# An antibody Fv against an archaeal TIGR04076 family protein

The starting design is an antibody Fv that sits across several strands and adjoining loops of its target, a TIGR04076 family protein from Archaea. All structures and outcomes here are computed predictions, untested in the laboratory.

Target sequence: MVSFRITVVKVFEPKDVIGKDFIRTNGEPIPKCPFLEETQKFLVDEMLTQPEGFCPHAWYGIFKEIWMLRNGNGYPDWTGENTLFATCPDGIRPVCFKIEKLDHK

Starting design: VH: QVQLVQSGAEVKKPGASVKVSCKGSGYTFTEHAIHWVRQAPGQRLEWIGEINPSVVKNYYNQKFKGRVTLTVDISASTAYMELSSLRSEDTAVYYCAREDKELPAFDIWGQGTLVTVSS VL: DVVMTQSPLSLPVTPGEPASISCRSSQSFLNPVQLHFFNWYLQKPGQSPQLLIYGVSNRASGVPDRFSGSGSGTDFTLKISRVEAEDVGVYYCMQSLNNRPTFGQGTKVEIK

Predicted starting complex, target first:
Amino acid sequence: MVSFRITVVKVFEPKDVIGKDFIRTNGEPIPKCPFLEETQKFLVDEMLTQPEGFCPHAWYGIFKEIWMLRNGNGYPDWTGENTLFATCPDGIRPVCFKIEKLDHK
Amino acid sequence: QVQLVQSGAEVKKPGASVKVSCKGSGYTFTEHAIHWVRQAPGQRLEWIGEINPSVVKNYYNQKFKGRVTLTVDISASTAYMELSSLRSEDTAVYYCAREDKELPAFDIWGQGTLVTVSS
Amino acid sequence: DVVMTQSPLSLPVTPGEPASISCRSSQSFLNPVQLHFFNWYLQKPGQSPQLLIYGVSNRASGVPDRFSGSGSGTDFTLKISRVEAEDVGVYYCMQSLNNRPTFGQGTKVEIK
């Protein structure tokens, strides 16, 4: 029924990535991601459906890691067979996720 | 056996702070989030916040933001909740609860700590 | 915040008879995966809460099979097929859909 848990580990700000605030063309700084919060948890079904409330851009960016964990052995010498860390595709303020394959059932 | 053991009852005056400890035993402390929940006399359970070793920041109920701080001492397998600027309505039993390793359920609860705030 | 509303708030029961407790959520659980964010707890007199049912319908370890849960969407039910004296206490539903747990008011089950 449930195949994966995704935990939001870190929501980076632009200064964490490029060393300074990033100012939009309208003069306002770009804030951290407004869609995801650290500690937030999502469960993924057996069909690998994007979880409700999950960011579509982030889902696109991490789906390949989920697919690989489901159908392969992960990286046993890195984070293990059942766990990966991945980021969303935002190059200025990425969100880092912990992806865990579950033994549920 | 898996258990969470909390520090003893506290009596405080308004404006003071209280720090409650919650020691986990019988399991791998760092694999589980710890939640804090309180229950005022005759009232429902109210969630205070979560501390999760897999994330960089704690997560707090907006109601308590600015007054609550959650910390852990991993070497002692102990979580702490500090609540400042106490008011009489903060009188309650405060519980720590362990979240299951995989699912969002509180599978082990501490015995509770009565905090009484009286002038 | 998501509001959880329990009914009834007080439930006197005769031992051996069935009991049923309802919980309604102000936010819908939209799919089967989200059901894992719904749980039931029992607080026996003088004790801390204990996990009773997780993910709507799964009994926690050591919970007798006379307890069952069901529901979807906004409406959830806890049933006790045959109430025993040890079942007295306050039953709480909980949701954590947005990583912000909220509890129902509680249903006090008593032997009459």

Numbering is sequential along each chain, and binder residues are marked heavy or light. Heavy E50 and E99 form salt bridges with target K41, while CDR-H2 lies against target V9, K10 and E37 through T39. CDR-H3 also reaches target R5 and L102. On the light side, CDR-L1 covers target L43 and extends to E52, and CDR-L3 meets target T39 through K41.

Each step is compared with the parent sequence, the best design up to that point.

## The light-chain loops

What happens when light Q34N shortens an amide in CDR-L1? Predicted binding is about unchanged, and the parent sequence stays. Glutamine rests against target E52, whereas asparagine hydrogen-bonds to it. Contacts elsewhere with target V9, E52 and K98 disappear, perhaps offsetting the new bond.

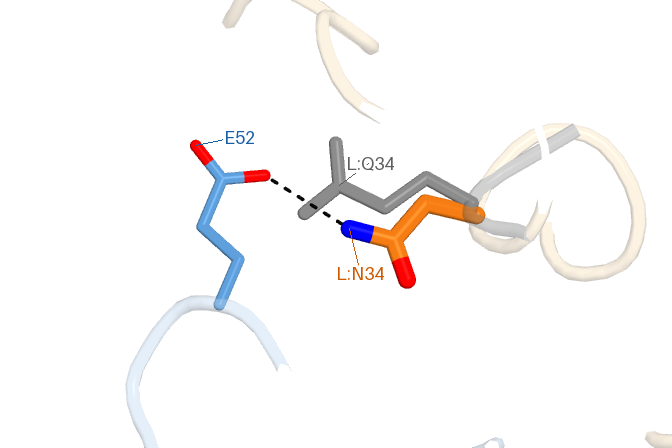
Light Q34N beside target E52, with the old side chain gray, the new one orange and the target blue. The close-ups each come from a single predicted structure, whose polar contacts are dashed; the text counts only contacts that most of the models share.

How does light H36S fare in the same loop? It is predicted to impair binding. Histidine lies against target V2 and L43, and the variant cannot be placed reliably. Serine is probably too small to cover these nonpolar side chains.

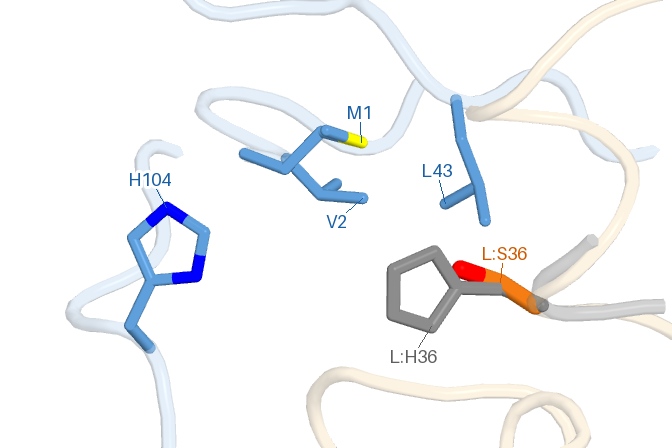
Light H36S with target M1, V2, L43 and H104.

What does an aromatic ring do in CDR-L1, as in light N31F? It brings a large predicted loss. Asparagine only grazes target E52, and the variant has no dependable placement, so contacts do not explain the result. The ring may disturb the loop's shape.

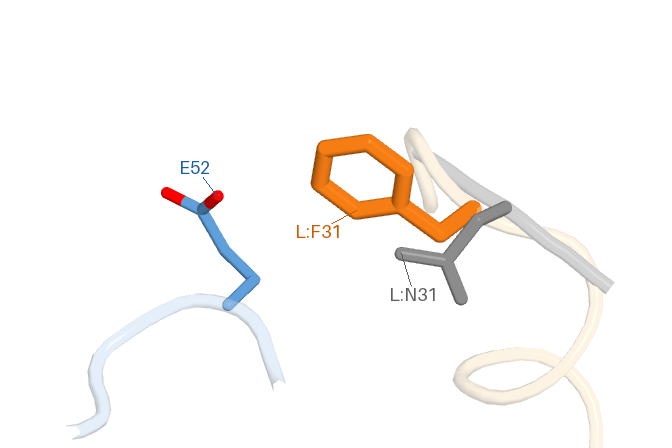
Light N31F near target E52.

What if light N99L makes a CDR-L3 position nonpolar? The result is a predicted loss. Asparagine hydrogen-bonds to target T39 and K41 and leans on Q40. The variant's position is uncertain, but a leucine side chain cannot make those bonds, which may be the cost.

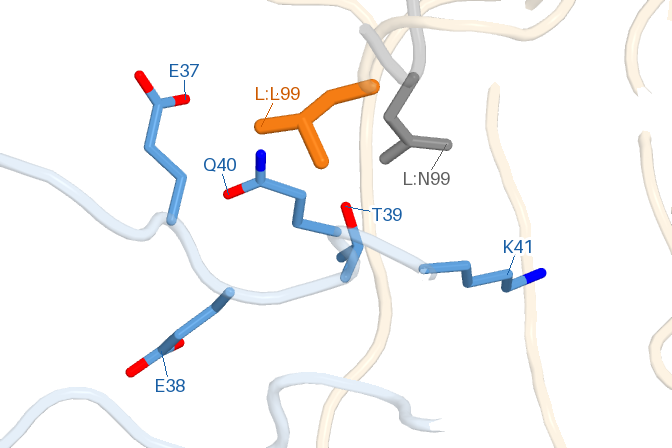
Light N99L with target E37 through K41.

And a long, charged side chain there, with light N99R? This is predicted to impair binding severely, and no clear binding geometry emerges. Arginine can donate hydrogen bonds, but puts positive charge near target K41. Both replacements suggest that a compact, neutral amide suits this strand.

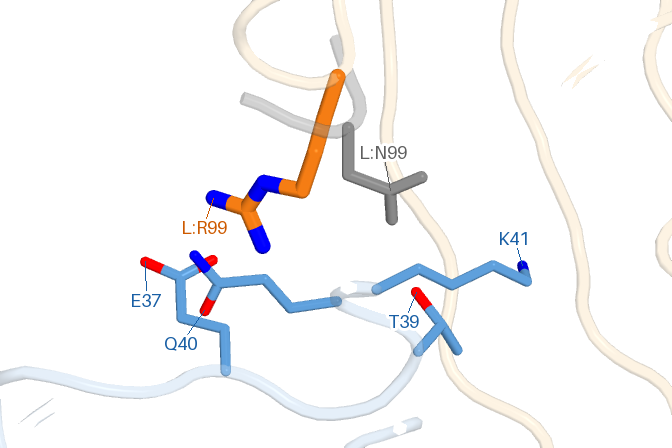
Light N99R with target E37, T39, Q40 and K41.

How does the CDR-L1 pair light V33Q/Q34R behave? It gives a large predicted loss. In the parent sequence, valine touches target L43 and D45 and glutamine touches E52; the new contacts are unresolved. Losing nonpolar cover on target L43 is a plausible cause, but the two mutations cannot be separated.

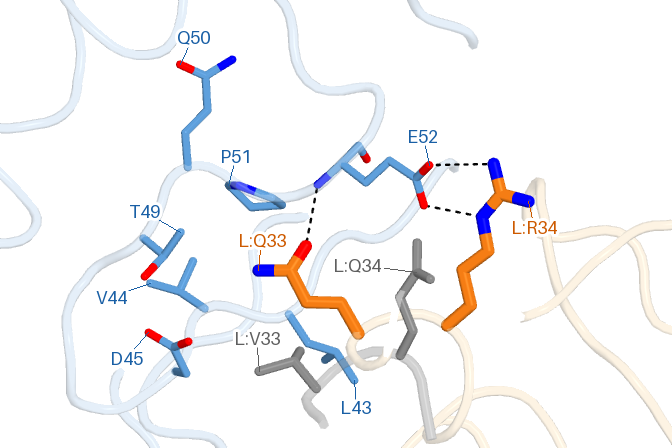
Light V33Q/Q34R with target residues including L43, D45 and E52.

## The central strands and their edges

What follows when heavy A33F enlarges a CDR-H1 side chain? It is predicted to improve binding and enters the parent sequence. Alanine has no consistent contact, while phenylalanine lies on target T7, T39 and K41. It probably fills space over the threonine methyl groups and lysine's hydrocarbon stem, since even polar residues offer nonpolar surface.

Nearby, heavy E50 gains a hydrogen bond to target T39, and heavy K57 a salt bridge to target E38. Hydrogen bonds from heavy S54 to target K98 and from light N99 to the target T39 backbone are lost.

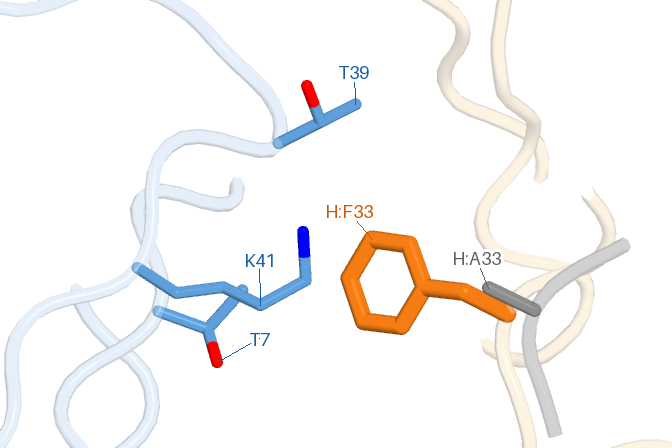
Heavy A33F with target T7, T39 and K41.

What about exchanging small polar residues in CDR-H2, with heavy N52T? The predicted loss is large. Asparagine merely brushes target T7 and the variant cannot be positioned with confidence, leaving the cause unclear. Threonine's branching might distort the loop.

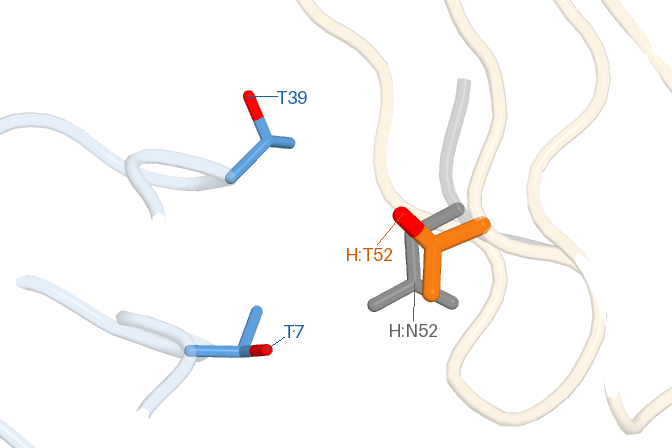
Heavy N52T with target T7 and T39.

How do arginines in CDR-H2 and CDR-H3, heavy S54R/E102R, affect the design? They are predicted to impair binding strongly. Serine skims target K98, while glutamate touches target L102 and hydrogen-bonds to the D103 backbone. The variant's geometry is uncertain. Repulsion from target K98 or R5 could contribute, but neither mutation is tested alone.

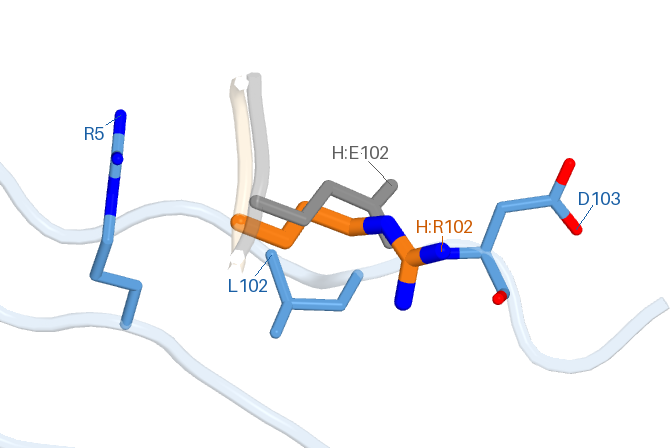
Heavy E102R, overlaid on the parent's pose, with target R5, L102 and D103.

What if light F37L trades a CDR-L1 ring for a branched chain? A large predicted loss follows. Phenylalanine presses against target L43, and the leucine variant finds no reliable placement. Being nonpolar seems insufficient here without the ring's reach or flat face.

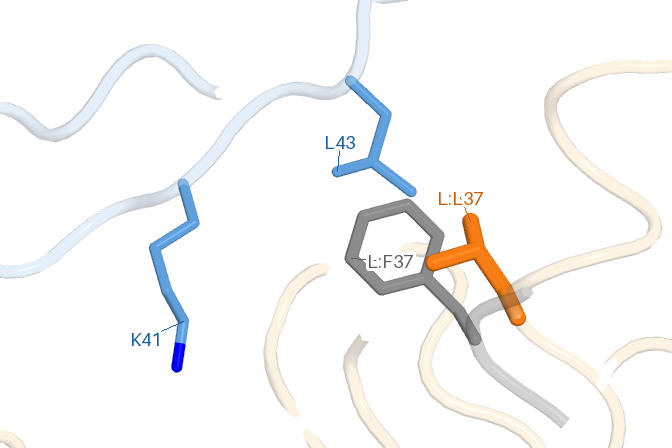
Light F37L with target K41 and L43.

What comes of changing both chains with heavy F33E/light N99L? The pair is predicted to impair binding. Heavy E33 forms a salt bridge with target K41 in place of the ring's broad contact. Light L99 gives up the hydrogen bond to target T39 and rests on E37 and Q40. Light N99L is already unfavorable alone in an earlier parent, so the glutamate's share is unknown.

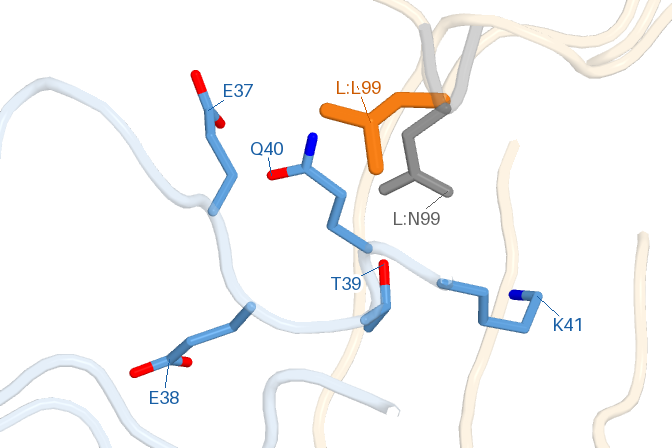
Light N99L, one mutation of the pair, with target E37 through K41.

## CDR-H2 and CDR-L1 on the flanks

What does positive charge on both flanks do, with heavy Y59R/light L30K? It gives a predicted gain, and both mutations are carried forward. Tyrosine hydrogen-bonds to target E37, whereas arginine forms a salt bridge with it and a hydrogen bond to T39. Light L30 rests on target E52, which the lysine only just reaches. Light N99 also moves its hydrogen bond from target T39 to the K41 backbone. Both new charges lie near acidic residues, but this step cannot divide the credit.

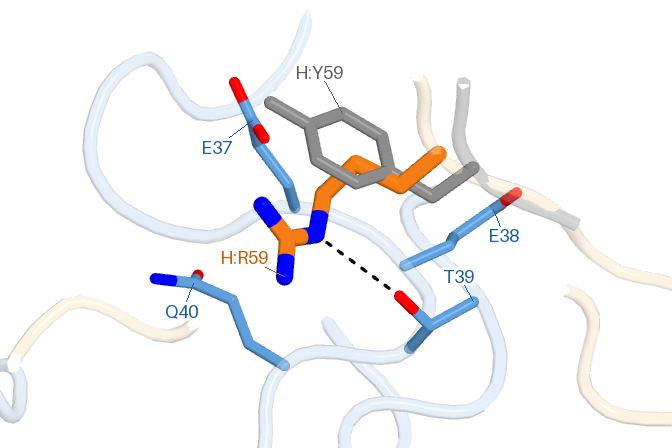
Heavy Y59R with target E37, E38, T39 and Q40.

How does heavy K57I, which removes a CDR-H2 charge, compare? It is a predicted loss. Lysine forms a salt bridge with target E38 despite lying near K10, while isoleucine settles against target V9 and T39. The ion pair appears to be worth more than the added packing and relief from repulsion.

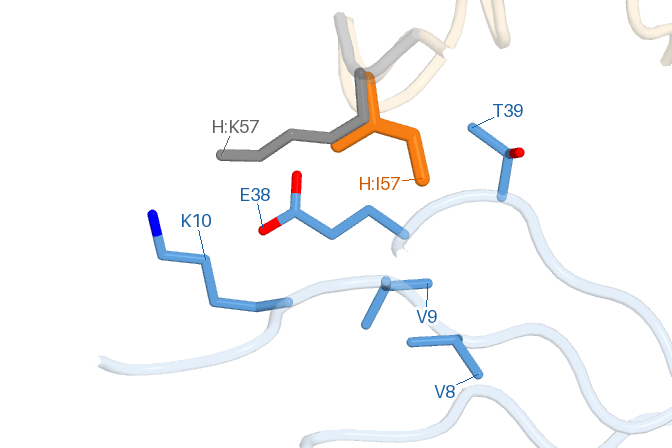
Heavy K57I with target V8, V9, K10, E38 and T39.

What if heavy R59Y restores the tyrosine? Predicted binding holds about level, so the parent sequence keeps arginine. Tyrosine replaces the salt bridge to target E37 with a hydrogen bond and lies against T39. Either residue seems to serve. This points to light L30K as a source of the earlier gain, though its faint contact in that step does not explain why.

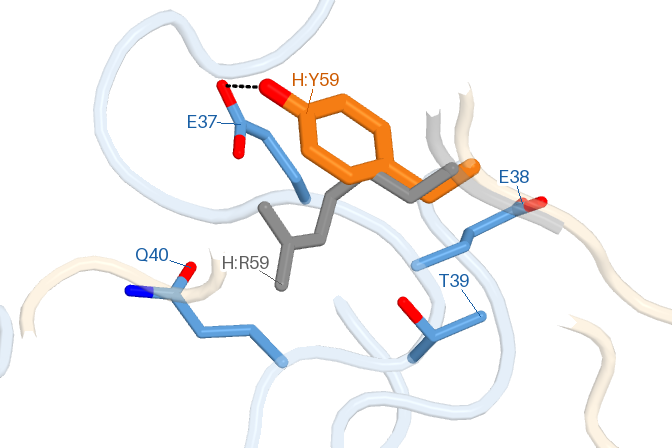
Heavy R59Y with target E37 through Q40.

What is the effect of light H36D/F37L in CDR-L1? It is predicted to impair binding greatly. Both original rings touch target L43, histidine also meets V2, and the variant's contacts cannot be assigned. This agrees with the earlier loss from light F37L, without isolating the aspartate's effect.

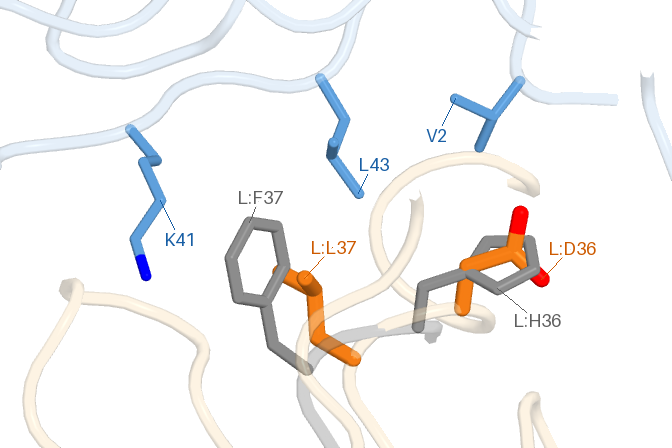
Light H36D/F37L with target V2, K41 and L43.

How does an acid in CDR-H2, heavy S54E, fare? It is predicted to improve binding and joins the parent sequence. Serine has no lasting contact at this point, while the longer glutamate lies against target K98 and forms a salt bridge, the likely source of the gain. Heavy V55 also regains target V9, although heavy R59 loses its salt bridge and light Q34 leaves target E52.

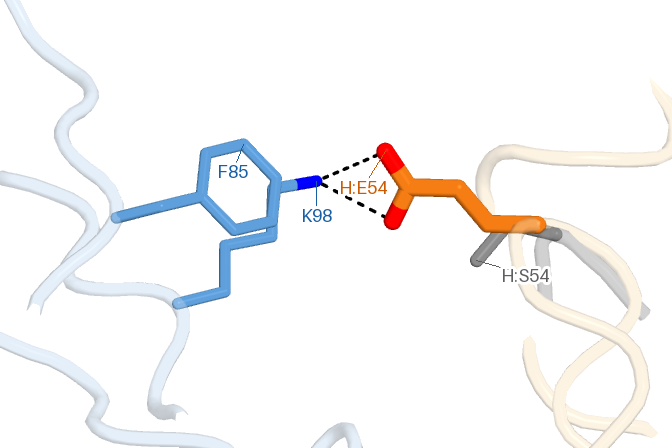
Heavy S54E with target F85 and K98.

## The CDR-H3 loop

What happens when heavy E99L replaces an acid with a hydrocarbon? There is a large predicted loss. Glutamate lies alongside target K41 in a salt bridge, and the variant has no trustworthy placement. Leucine probably deprives that lysine of an important charge partner.

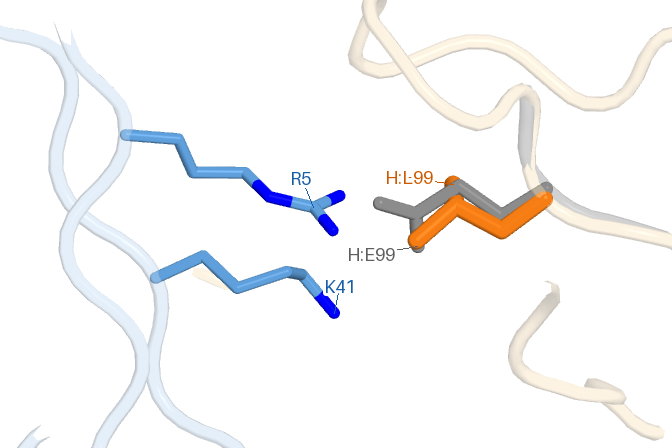
Heavy E99L, overlaid on the parent's pose, with target R5 and K41.

And heavy P104F, further along the loop? It is predicted to impair binding sharply. Proline hardly reaches target L43, whereas phenylalanine contacts target V2, L43 and L102. Heavy K101 gains a salt bridge to target E100, but heavy E102 loses its hydrogen bond to the target D103 backbone. The added contacts do not explain the loss; proline may hold the loop in a useful shape.

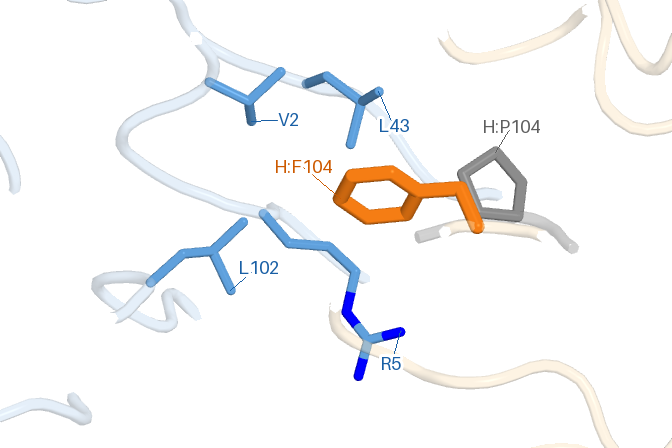
Heavy P104F with target V2, R5, L43 and L102.

## The whole interface

The best design carries heavy A33F/S54E/Y59R and light L30K. It shows a large predicted gain over the start, and its interface is modelled with moderate confidence.

Final design: VH: QVQLVQSGAEVKKPGASVKVSCKGSGYTFTEHFIHWVRQAPGQRLEWIGEINPEVVKNRYNQKFKGRVTLTVDISASTAYMELSSLRSEDTAVYYCAREDKELPAFDIWGQGTLVTVSS VL: DVVMTQSPLSLPVTPGEPASISCRSSQSFKNPVQLHFFNWYLQKPGQSPQLLIYGVSNRASGVPDRFSGSGSGTDFTLKISRVEAEDVGVYYCMQSLNNRPTFGQGTKVEIK

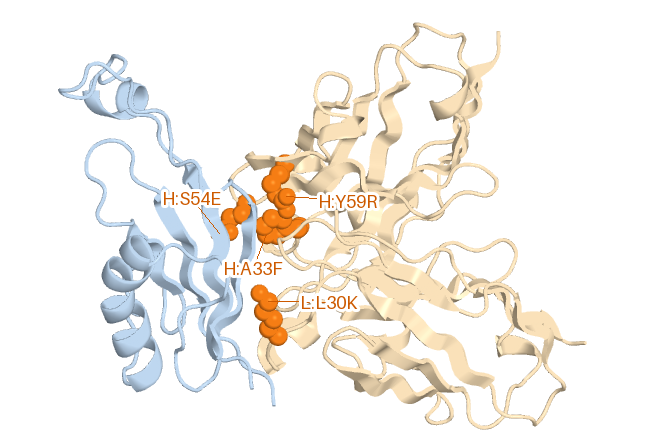
The final complex, with the target pale blue, the binder pale orange and side chains that differ from the start as orange spheres.

Around target T39 and K41, the predictions favor an aromatic ring at heavy 33, glutamate at heavy 99 alongside the unvaried heavy E50, and a compact amide at light 99. Over target L43, they favor the rings of light H36 and F37, with nonpolar light V33 beside them.

On the flanks, they favor complementary charges: heavy E54 pairs with target K98, heavy K57 with target E38 and, in the final model, light K30 with target E52. Heavy 59 accepts arginine or tyrosine.

The predictions argue against shrinking the rings over target L43 or making heavy K57, heavy E99 or light N99 nonpolar. They also favor keeping light N31, heavy N52 and heavy P104, which scarcely contact the target but may shape the loops that do.